Designing a minibinder against a bacterial antitoxin-like protein

The target is a gammaproteobacterial protein containing an antitoxin Xre/MbcA/ParS-like toxin-binding domain, and the sequence used here may be just one domain of it.

Target sequence: MTIEKLDERTALAGMTISLLDHWGVGDREKITLLGLPVETEPNSLQDFHHGKVLPGGEEVMNRVEHILGISQALSLANPLNERAAVMWLHRRNHRLNGRTPLATMIDDGLDGIIRVRIQLDCSYGWHLDEQRARTQDSVRHSEVSQNSEV

The site is mostly helical. One part runs from D7 to H22, another from E58 to E82, and both mix charged, polar and hydrophobic side chains. The binder is a 92-residue helical miniprotein.

Starting design: MSFMTEMLKFMKEFIKKRPSKHKKEAKKVVKLLEELIKIIEKSFESSDDFDIAQKIEKIIDEIKKLLPKLDLSTRILVFFINLLSQIQAIAQ

Backbone model:
């Protein structure tokens, strides 16, 4: 039990740091986003690629779990366009009070991270259904009024 | 891609370093991950994309069969399966 927890934390540390690099998150912002101790040196983040255990206890692990969940949700929505998935994190979102998803995650801690994950779960369902419905309707109703819509 | 290869290397090291009662399956998964990483890294040098994509899909399918046997936590197993599925989709 204890050994499995340490192995899990070690593996997830490296994956999470690499993911945040991929998202374009700066080192100090990673520290804030993960809820790491304030005294954490940005240069020490590279140590997690080599098996160092993430400090910070269950709060940090909860953040890691949700961050990885966000990555999975983005991949499901954009399996062939990873750039578009990353760009969504940097675009302002009206459901997040005009902030970007990434800024929400950094500034609002675990609650912000969860809020972003919830937006992805809702958006994916609606987006996929809209895309399918529009494609099928367009084929059947070729006479489109070329009108505006939401 | 360099990011996908990096994530696969973390997956490999996790399985390799972990004590497991299923050493045969773990060893096979590590070998398959090493082969997968090499193929992805070499794909920038080769233009034989169709053969490479088929190889990647076959290796990933084998890894997906073996991963549930390795006593991984549900959280880790789901993450690894999703990572592999993402790589399969990109390889097409």
């Amino acid at each position: 039990m204890t050994i499995e927890k340490l192995d899990e934390r070690t593996a997830l540390a490296g994956m999470t740091i690499s993911l945040l690099d991929h998202w374009g998150v700066g080192d100090r912002e990673k520290i804030t986003l993960l809820g790491l101790p304030v005294e954490t040196e940005p240069n020490s983040l590279q140590d997690f690629h080599h098996g160092k255990v993430l400090p910070g206890g269950e709060e940090v692990m909860n953040r890691v779990e949700h961050i990885l969940g966000i990555s999975q949700a983005l991949s499901l929505a954009n399996p062939l366009n990873e750039r578009a998935a990353v760009m969504w994190l940097h675009r302002r979102n009206h459901r997040l009070n005009g902030r970007t998803p990434l800024a929400t995650m950094i500034d609002d801690g675990l609650d912000g991270i969860i809020r972003v994950r919830i937006q992805l779960d809702c958006s994916y369902g609606w987006h996929l259904d809209e895309q399918r419905a529009r494609t099928q309707d367009s084929v059947r109703h070729s006479e489109v009024s070329q009108n505006s819509e939401v | 891609m360099s990011f996908m290869t990096e994530m696969l290397k973390f997956m490999k090291e996790f399985i390799k370093k972990r004590p497991s009662k299923h050493k045969k399956e773990a060893k096979k998964v590590v070998k398959l991950l090493e082969e997968l990483i090499k193929i992805i890294e070499k794909s920038f040098e080769s233009s034989d994309d169709f053969d490479i994509a088929q190889k990647i899909e076959k290796i990933i399918d084998e890894i997906k069969k073996l991963l549930p046997k390795l006593d991984l936590s549900t959280r880790i197993l789901v993450f690894f399966i999703n990572l592999l599925s993402q790589i399969q989709a990109i390889a097409q």

Every structure and outcome described here is computed, and none is measured. In each trial, a script mutates the running best and the variant is compared with it.

Trial 1. F10I replaces an aromatic ring in the binder's first helix with a smaller, branched side chain. The starting design has no reliable docked position, so F10 has no contacts to report. The variant is predicted to bind more tightly and becomes the running best. I10 rests against target A11, G14 and M15. Alanine and glycine let a neighboring helix come close, and isoleucine may fit that shallow surface better than phenylalanine.

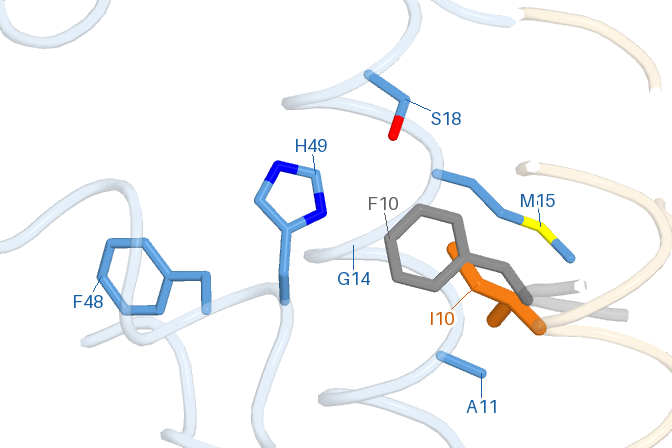
F10I beside target A11, G14 and M15, with the old side chain in gray, the new one in orange and target residues in blue. Dashes in these pictures mark polar contacts in a single prediction; the description keeps to bonds found in a majority of the models.

Trial 2. Q86V alters the binder's fourth helix, where the glutamine hydrogen-bonds to target S71 and leans on S75. Predicted affinity is essentially unchanged, and the running best stays. Valine touches target Q72 and L76 instead, while binder I10 slips away from target A11 and G14. New hydrophobic contact may roughly offset the lost hydrogen bond.

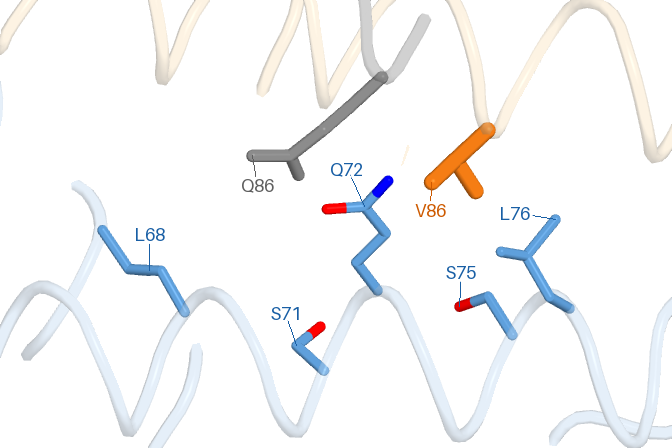
Q86V with target S71, Q72, S75 and L76.

Trial 3. M7I and F79L arrive together. Binder M7, in the first helix, touches target M15, while F79, in the fourth, lies against target L12, M15 and L68. Predicted affinity rises, and both mutations are kept. I7 still meets M15, and L79 holds L12 and L68 but gives up M15, which binder L83 now reaches. Binder R18 also gains a salt bridge to target E4. The hydrophobic patch may pack more comfortably, though the gain cannot be assigned to either mutation.

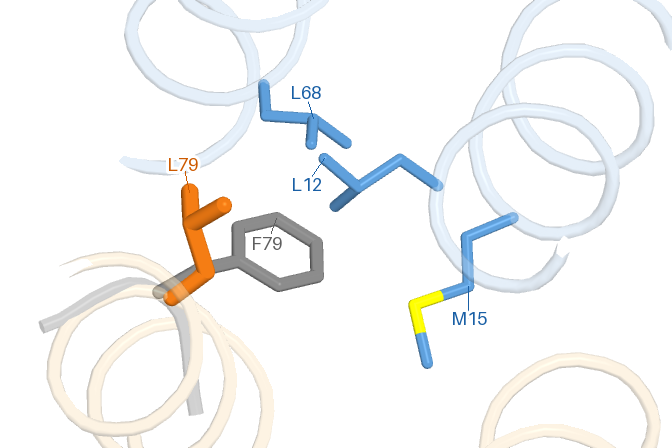
F79L with target L12, M15 and L68.

Trial 4. I76F enlarges a fourth-helix residue that sits against target E8 and L12. The mutation is computed to be favorable and joins the running best. The ring keeps those contacts and extends to target A11, plausibly covering more nonpolar surface. The binder also shifts: its S73 backbone now hydrogen-bonds to target E8, its L79 meets E65, and its R18 lets go of E4. Some of the benefit may come from this repositioning.

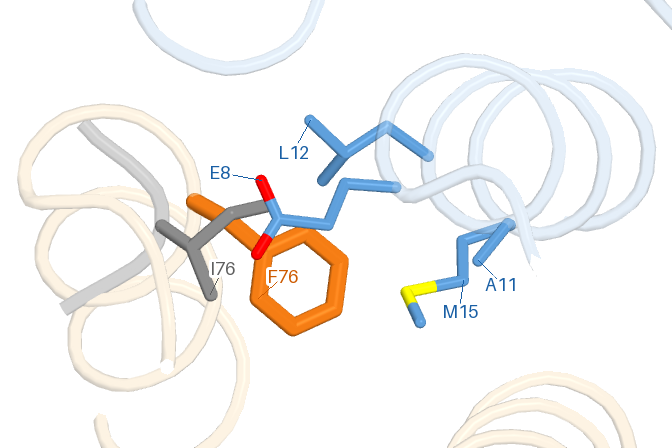
I76F with target E8, A11 and L12.

Trial 5. F3L and K17N change opposite ends of the first helix. Binder F3 rests on target L19 and H22, and K17 on target L6. This pair is predicted to bind more weakly and is dropped. L3 retains the ring's partners and adds target S18, but N17 has no lasting contact. Losing either the broad aromatic face or lysine's long reach could explain the decline.

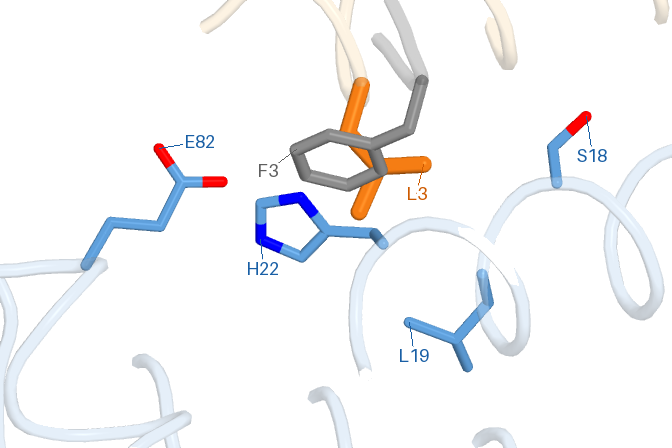
F3L with target S18, L19 and H22.

Trial 6. M1S and P19K both fall in binder loops. M1 has no consistent contact with the target, while P19 touches target I3. Together they are predicted to be helpful, so both carry forward. Neither new residue settles on the target, although binder R18 now lies against target E8. Removing proline might free the loop to place that arginine better, but the contacts do not really explain the gain, and neither mutation is tested alone.

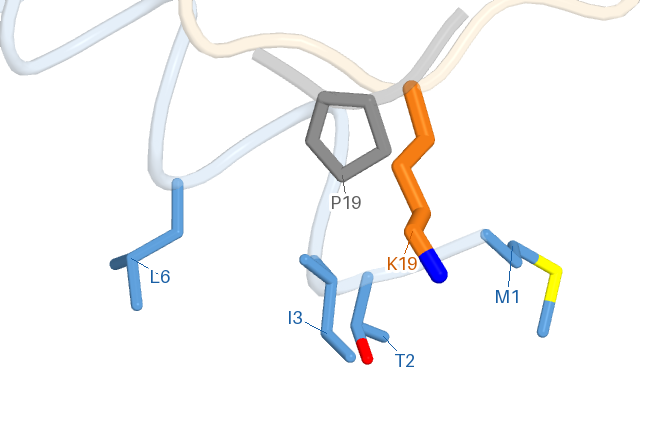
P19K near target M1, T2, I3 and L6.

Trial 7. F14A cuts a first-helix ring down to a methyl group at a position that covers target D7, E8 and A11. Predicted affinity falls sharply, and the running best keeps F14. Alanine only grazes D7 and A11, and across the interface binder Q86 loses its hydrogen bond to the target S71 backbone. The ring probably supplies packing that alanine cannot: even acidic side chains have carbon stems for it to lie against.

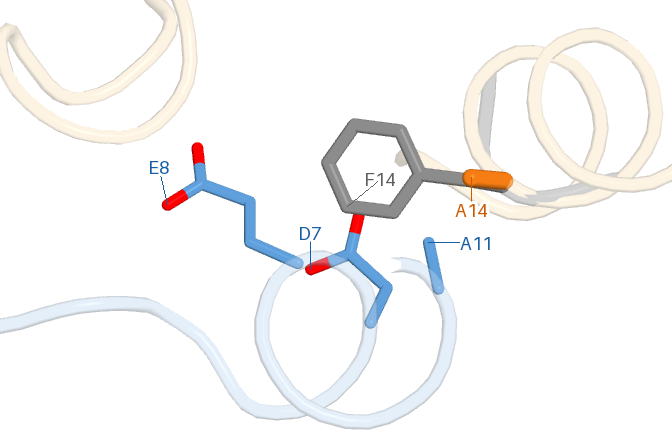
F14A with target D7, E8 and A11.

Trial 8. R18F and I90V act at opposite ends of the interface. Binder R18, in the loop after the first helix, forms salt bridges with target D7 and E8, while I90, late in the fourth helix, touches target S75 and E82. The pair is computed to be highly unfavorable and is discarded. The variant has no dependable placement on the target. Lost charge pairing is a likely cause, since phenylalanine cannot form salt bridges, but the shorter valine may contribute.

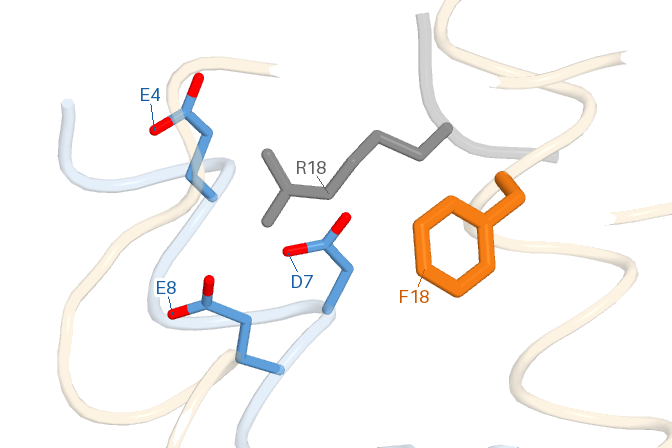
R18F, overlaid on the earlier design's pose, with target E4, D7 and E8.

Trial 9. F3L returns, this time with its helix neighbor M4L. Binder F3 lies on target L19 and H22, whereas M4 has no regular partner on the target. The variant is predicted to bind much more weakly and is set aside. L3 again touches S18, L19 and H22, and L4 just brushes target E82. Binder Q86 loses its packing against target S71, and I90 against E82. The changes may unsettle the neighboring fourth helix, though their separate effects are unknown.

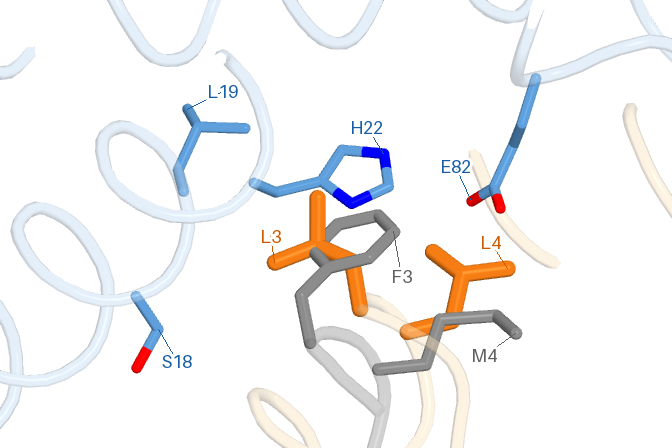
F3L and M4L with target S18, L19, H22 and E82.

Trial 10. R18L changes only the binder arginine that pairs with target D7 and E8. It is predicted to be very harmful, so R18 stays. Once again, no trustworthy docked arrangement emerges. Leucine offers carbon for packing but no charge, which suggests that this acidic patch needs a positive partner. Losing the arginine could therefore account for trial 8 without any effect from I90V.

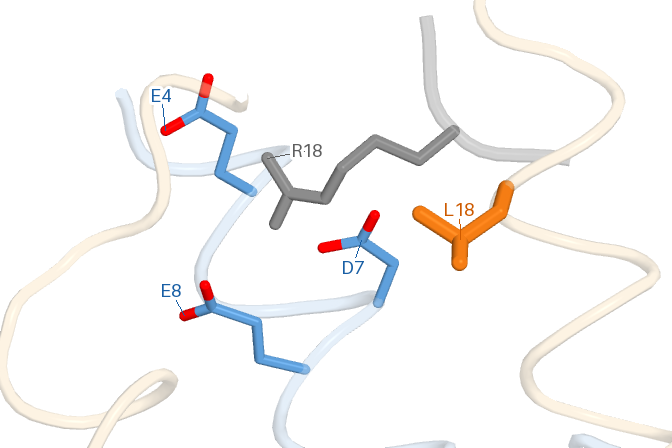
R18L, superimposed on the earlier design's pose, with target E4, D7 and E8.

Trial 11. M11Y puts an aromatic ring in the first helix, where the binder's methionine touches target M15. Predicted affinity falls, and the mutation is not kept. Tyrosine still reaches M15, but binder I10 loses target A11 and G14, and binder N82 loses target Q72. New contacts, including a hydrogen bond from binder S1 to target E82, do not compensate. The rigid ring may prop the helix away from the surface where flexible methionine lets it lie close.

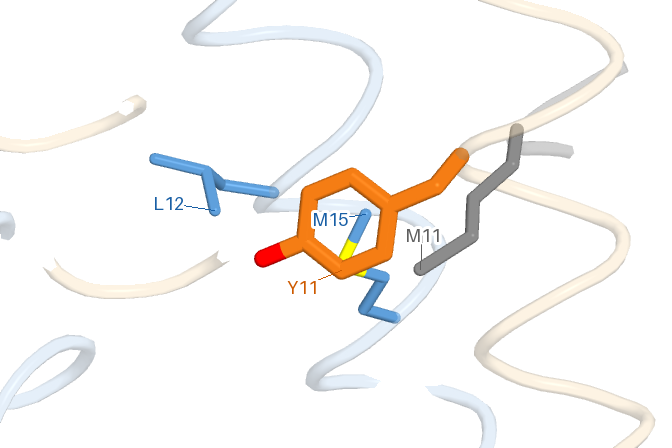
M11Y with target L12 and M15.

Trial 12. F76K puts a positive charge in place of the binder ring that rests on target E8 and L12. The result is predicted to bind far more weakly, and F76 remains. The variant cannot be placed on the target with any certainty. Although lysine could in principle pair with E8, hydrophobic coverage of L12 appears to matter more.

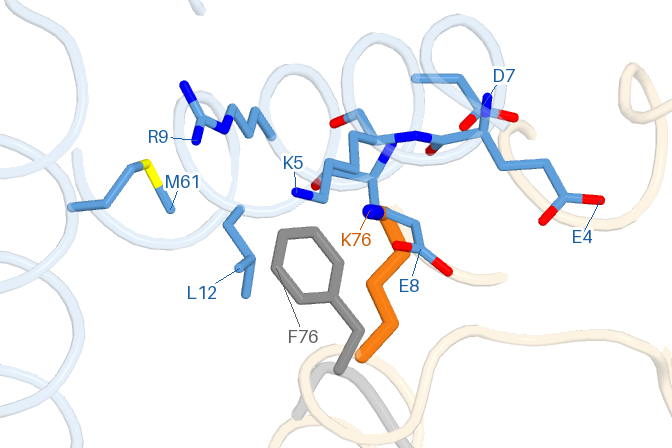
F76K, laid over the earlier design's pose, with target residues including D7, E8 and L12.

Trial 13. F14Y and I90Q each add polarity. Binder F14 covers target D7, E8 and A11, and I90 contacts target S75 and E82. Predicted affinity drops steeply, and neither is adopted. Y14 keeps the same partners and Q90 hydrogen-bonds to E82, but binder R18 loses its salt bridge to D7 and binder M11 parts from target M15. The tyrosine hydroxyl may disturb the arginine, or the loss of isoleucine's packing may be responsible. The trial cannot separate the two.

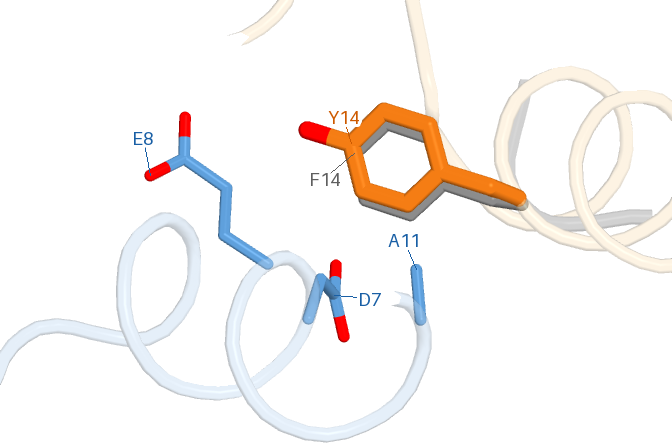
F14Y with target D7, E8 and A11.

Trial 14. M4L is now combined with Q86V. Binder M4 has no steady partner, while Q86 hydrogen-bonds to target S75 and to both the side chain and backbone of S71, and also lies against Q72. The combination is computed to be unfavorable and is dropped. L4 skims S75, V86 touches target Q72 and L76, and binder N82 and I90 lose contacts. Q86V was neutral in trial 2, so either M4L carries the cost or the glutamine, now more extensively bonded, has become harder to replace.

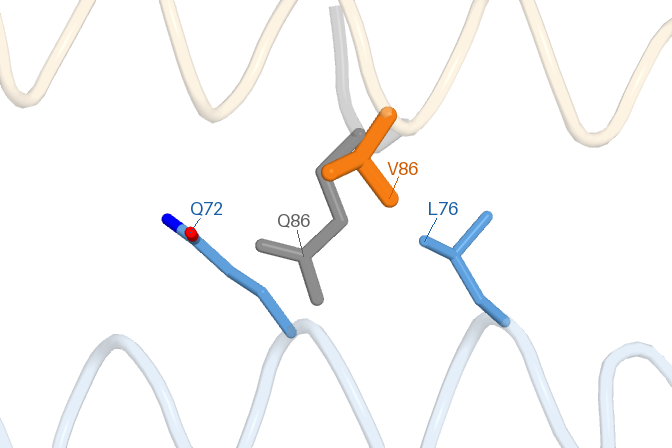
Q86V with target Q72 and L76, with the old binder overlaid on the new pose.

Trial 15. F3L is paired with S43I. Binder F3 sits on target L19 and H22, while S43, in the second helix, makes no sustained contact. The variant is predicted to bind more weakly, leaving the running best in place. I43 also stays clear of the target. L3 touches S18, L19 and H22 as in earlier trials, but binder E6 loses its hydrogen bond to S18. Every variant containing F3L has fared worse, which points to a preference for the ring, although the mutation never appears alone.

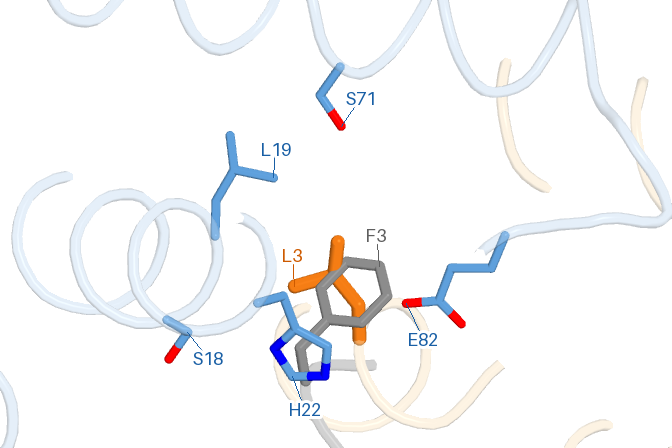
F3L with target S18, L19 and H22.

Trial 16. F76E places a negative charge where the binder's ring meets target E8 and L12. Predicted affinity falls a long way, and the mutation is discarded. No convincing complex is modelled. Repulsion from E8 may play a part, but lysine fared badly here too, so the simpler inference is that this position needs a hydrophobic side chain.

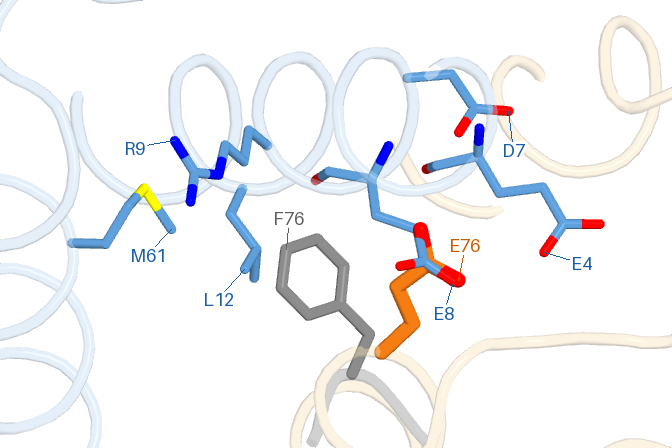
F76E, superimposed on the earlier design's pose, with target residues including D7, E8 and L12.

Trial 17. S73H alters the loop just before the fourth helix, where the binder's serine hydrogen-bonds to target E8 through both its backbone and its side chain. The mutation is predicted to be strongly harmful and is not kept. The variant has no reliable binding position. Serine's short hydroxyl can hold a carboxylate close to the backbone, and the bulkier histidine probably cannot reproduce that geometry.

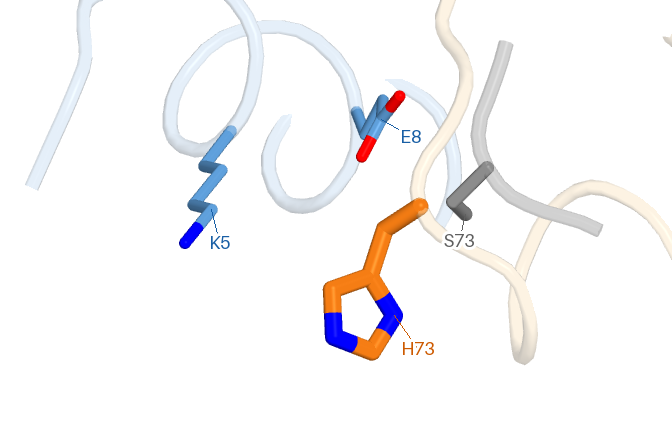
S73H with target K5 and E8.

The best design overall is the one from trial 6, carrying M1S, M7I, F10I, P19K, I76F and F79L. It is predicted to bind far more tightly than the start, and its interface is modelled with confidence.

Final design: SSFMTEILKIMKEFIKKRKSKHKKEAKKVVKLLEELIKIIEKSFESSDDFDIAQKIEKIIDEIKKLLPKLDLSTRFLVLFINLLSQIQAIAQ

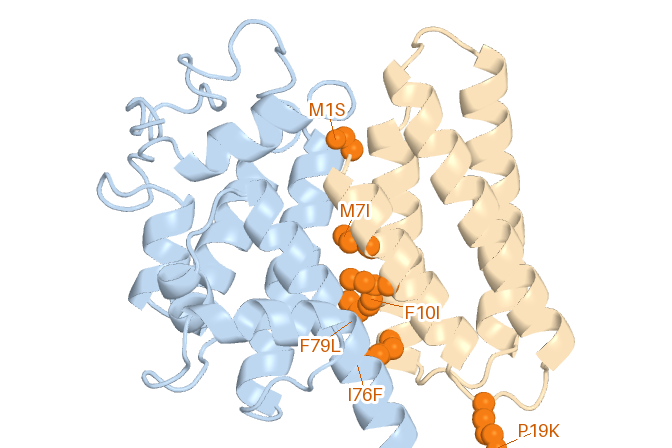
The final complex, with the target in pale blue, the binder in pale orange and side chains that differ from the start as orange spheres.

What does this target want from a binder? The predictions favor a hydrophobic center supplied by the first and fourth helices. Binder I10 fits the shallow surface at target A11, G14 and M15, with I7 and flexible M11 also on M15, and L79 on L12. Phenylalanine is favored at binder positions 14 and 76, covering the area around target E8 and A11, and more tentatively at position 3, against target L19 and H22.

At the acidic edge, the predictions favor arginine at binder position 18 to pair with target D7 and E8, and a small hydrogen-bonding serine at 73 to hold E8. Binder R75 forms salt bridges with target E58 and E65, and E6 hydrogen-bonds to S18, though neither is tested by mutation. Binder Q86 and I90 complete the interface along target S71, S75 and E82, with less clear evidence that those exact side chains are needed.

The predictions argue against either charge at binder position 76, a hydrophobic replacement for R18, a tiny side chain at 14, and bulky rings at 11 or 73. They also caution against judging a mutation by its own contacts alone, since several variants keep their local partners while losing contacts elsewhere along the interface.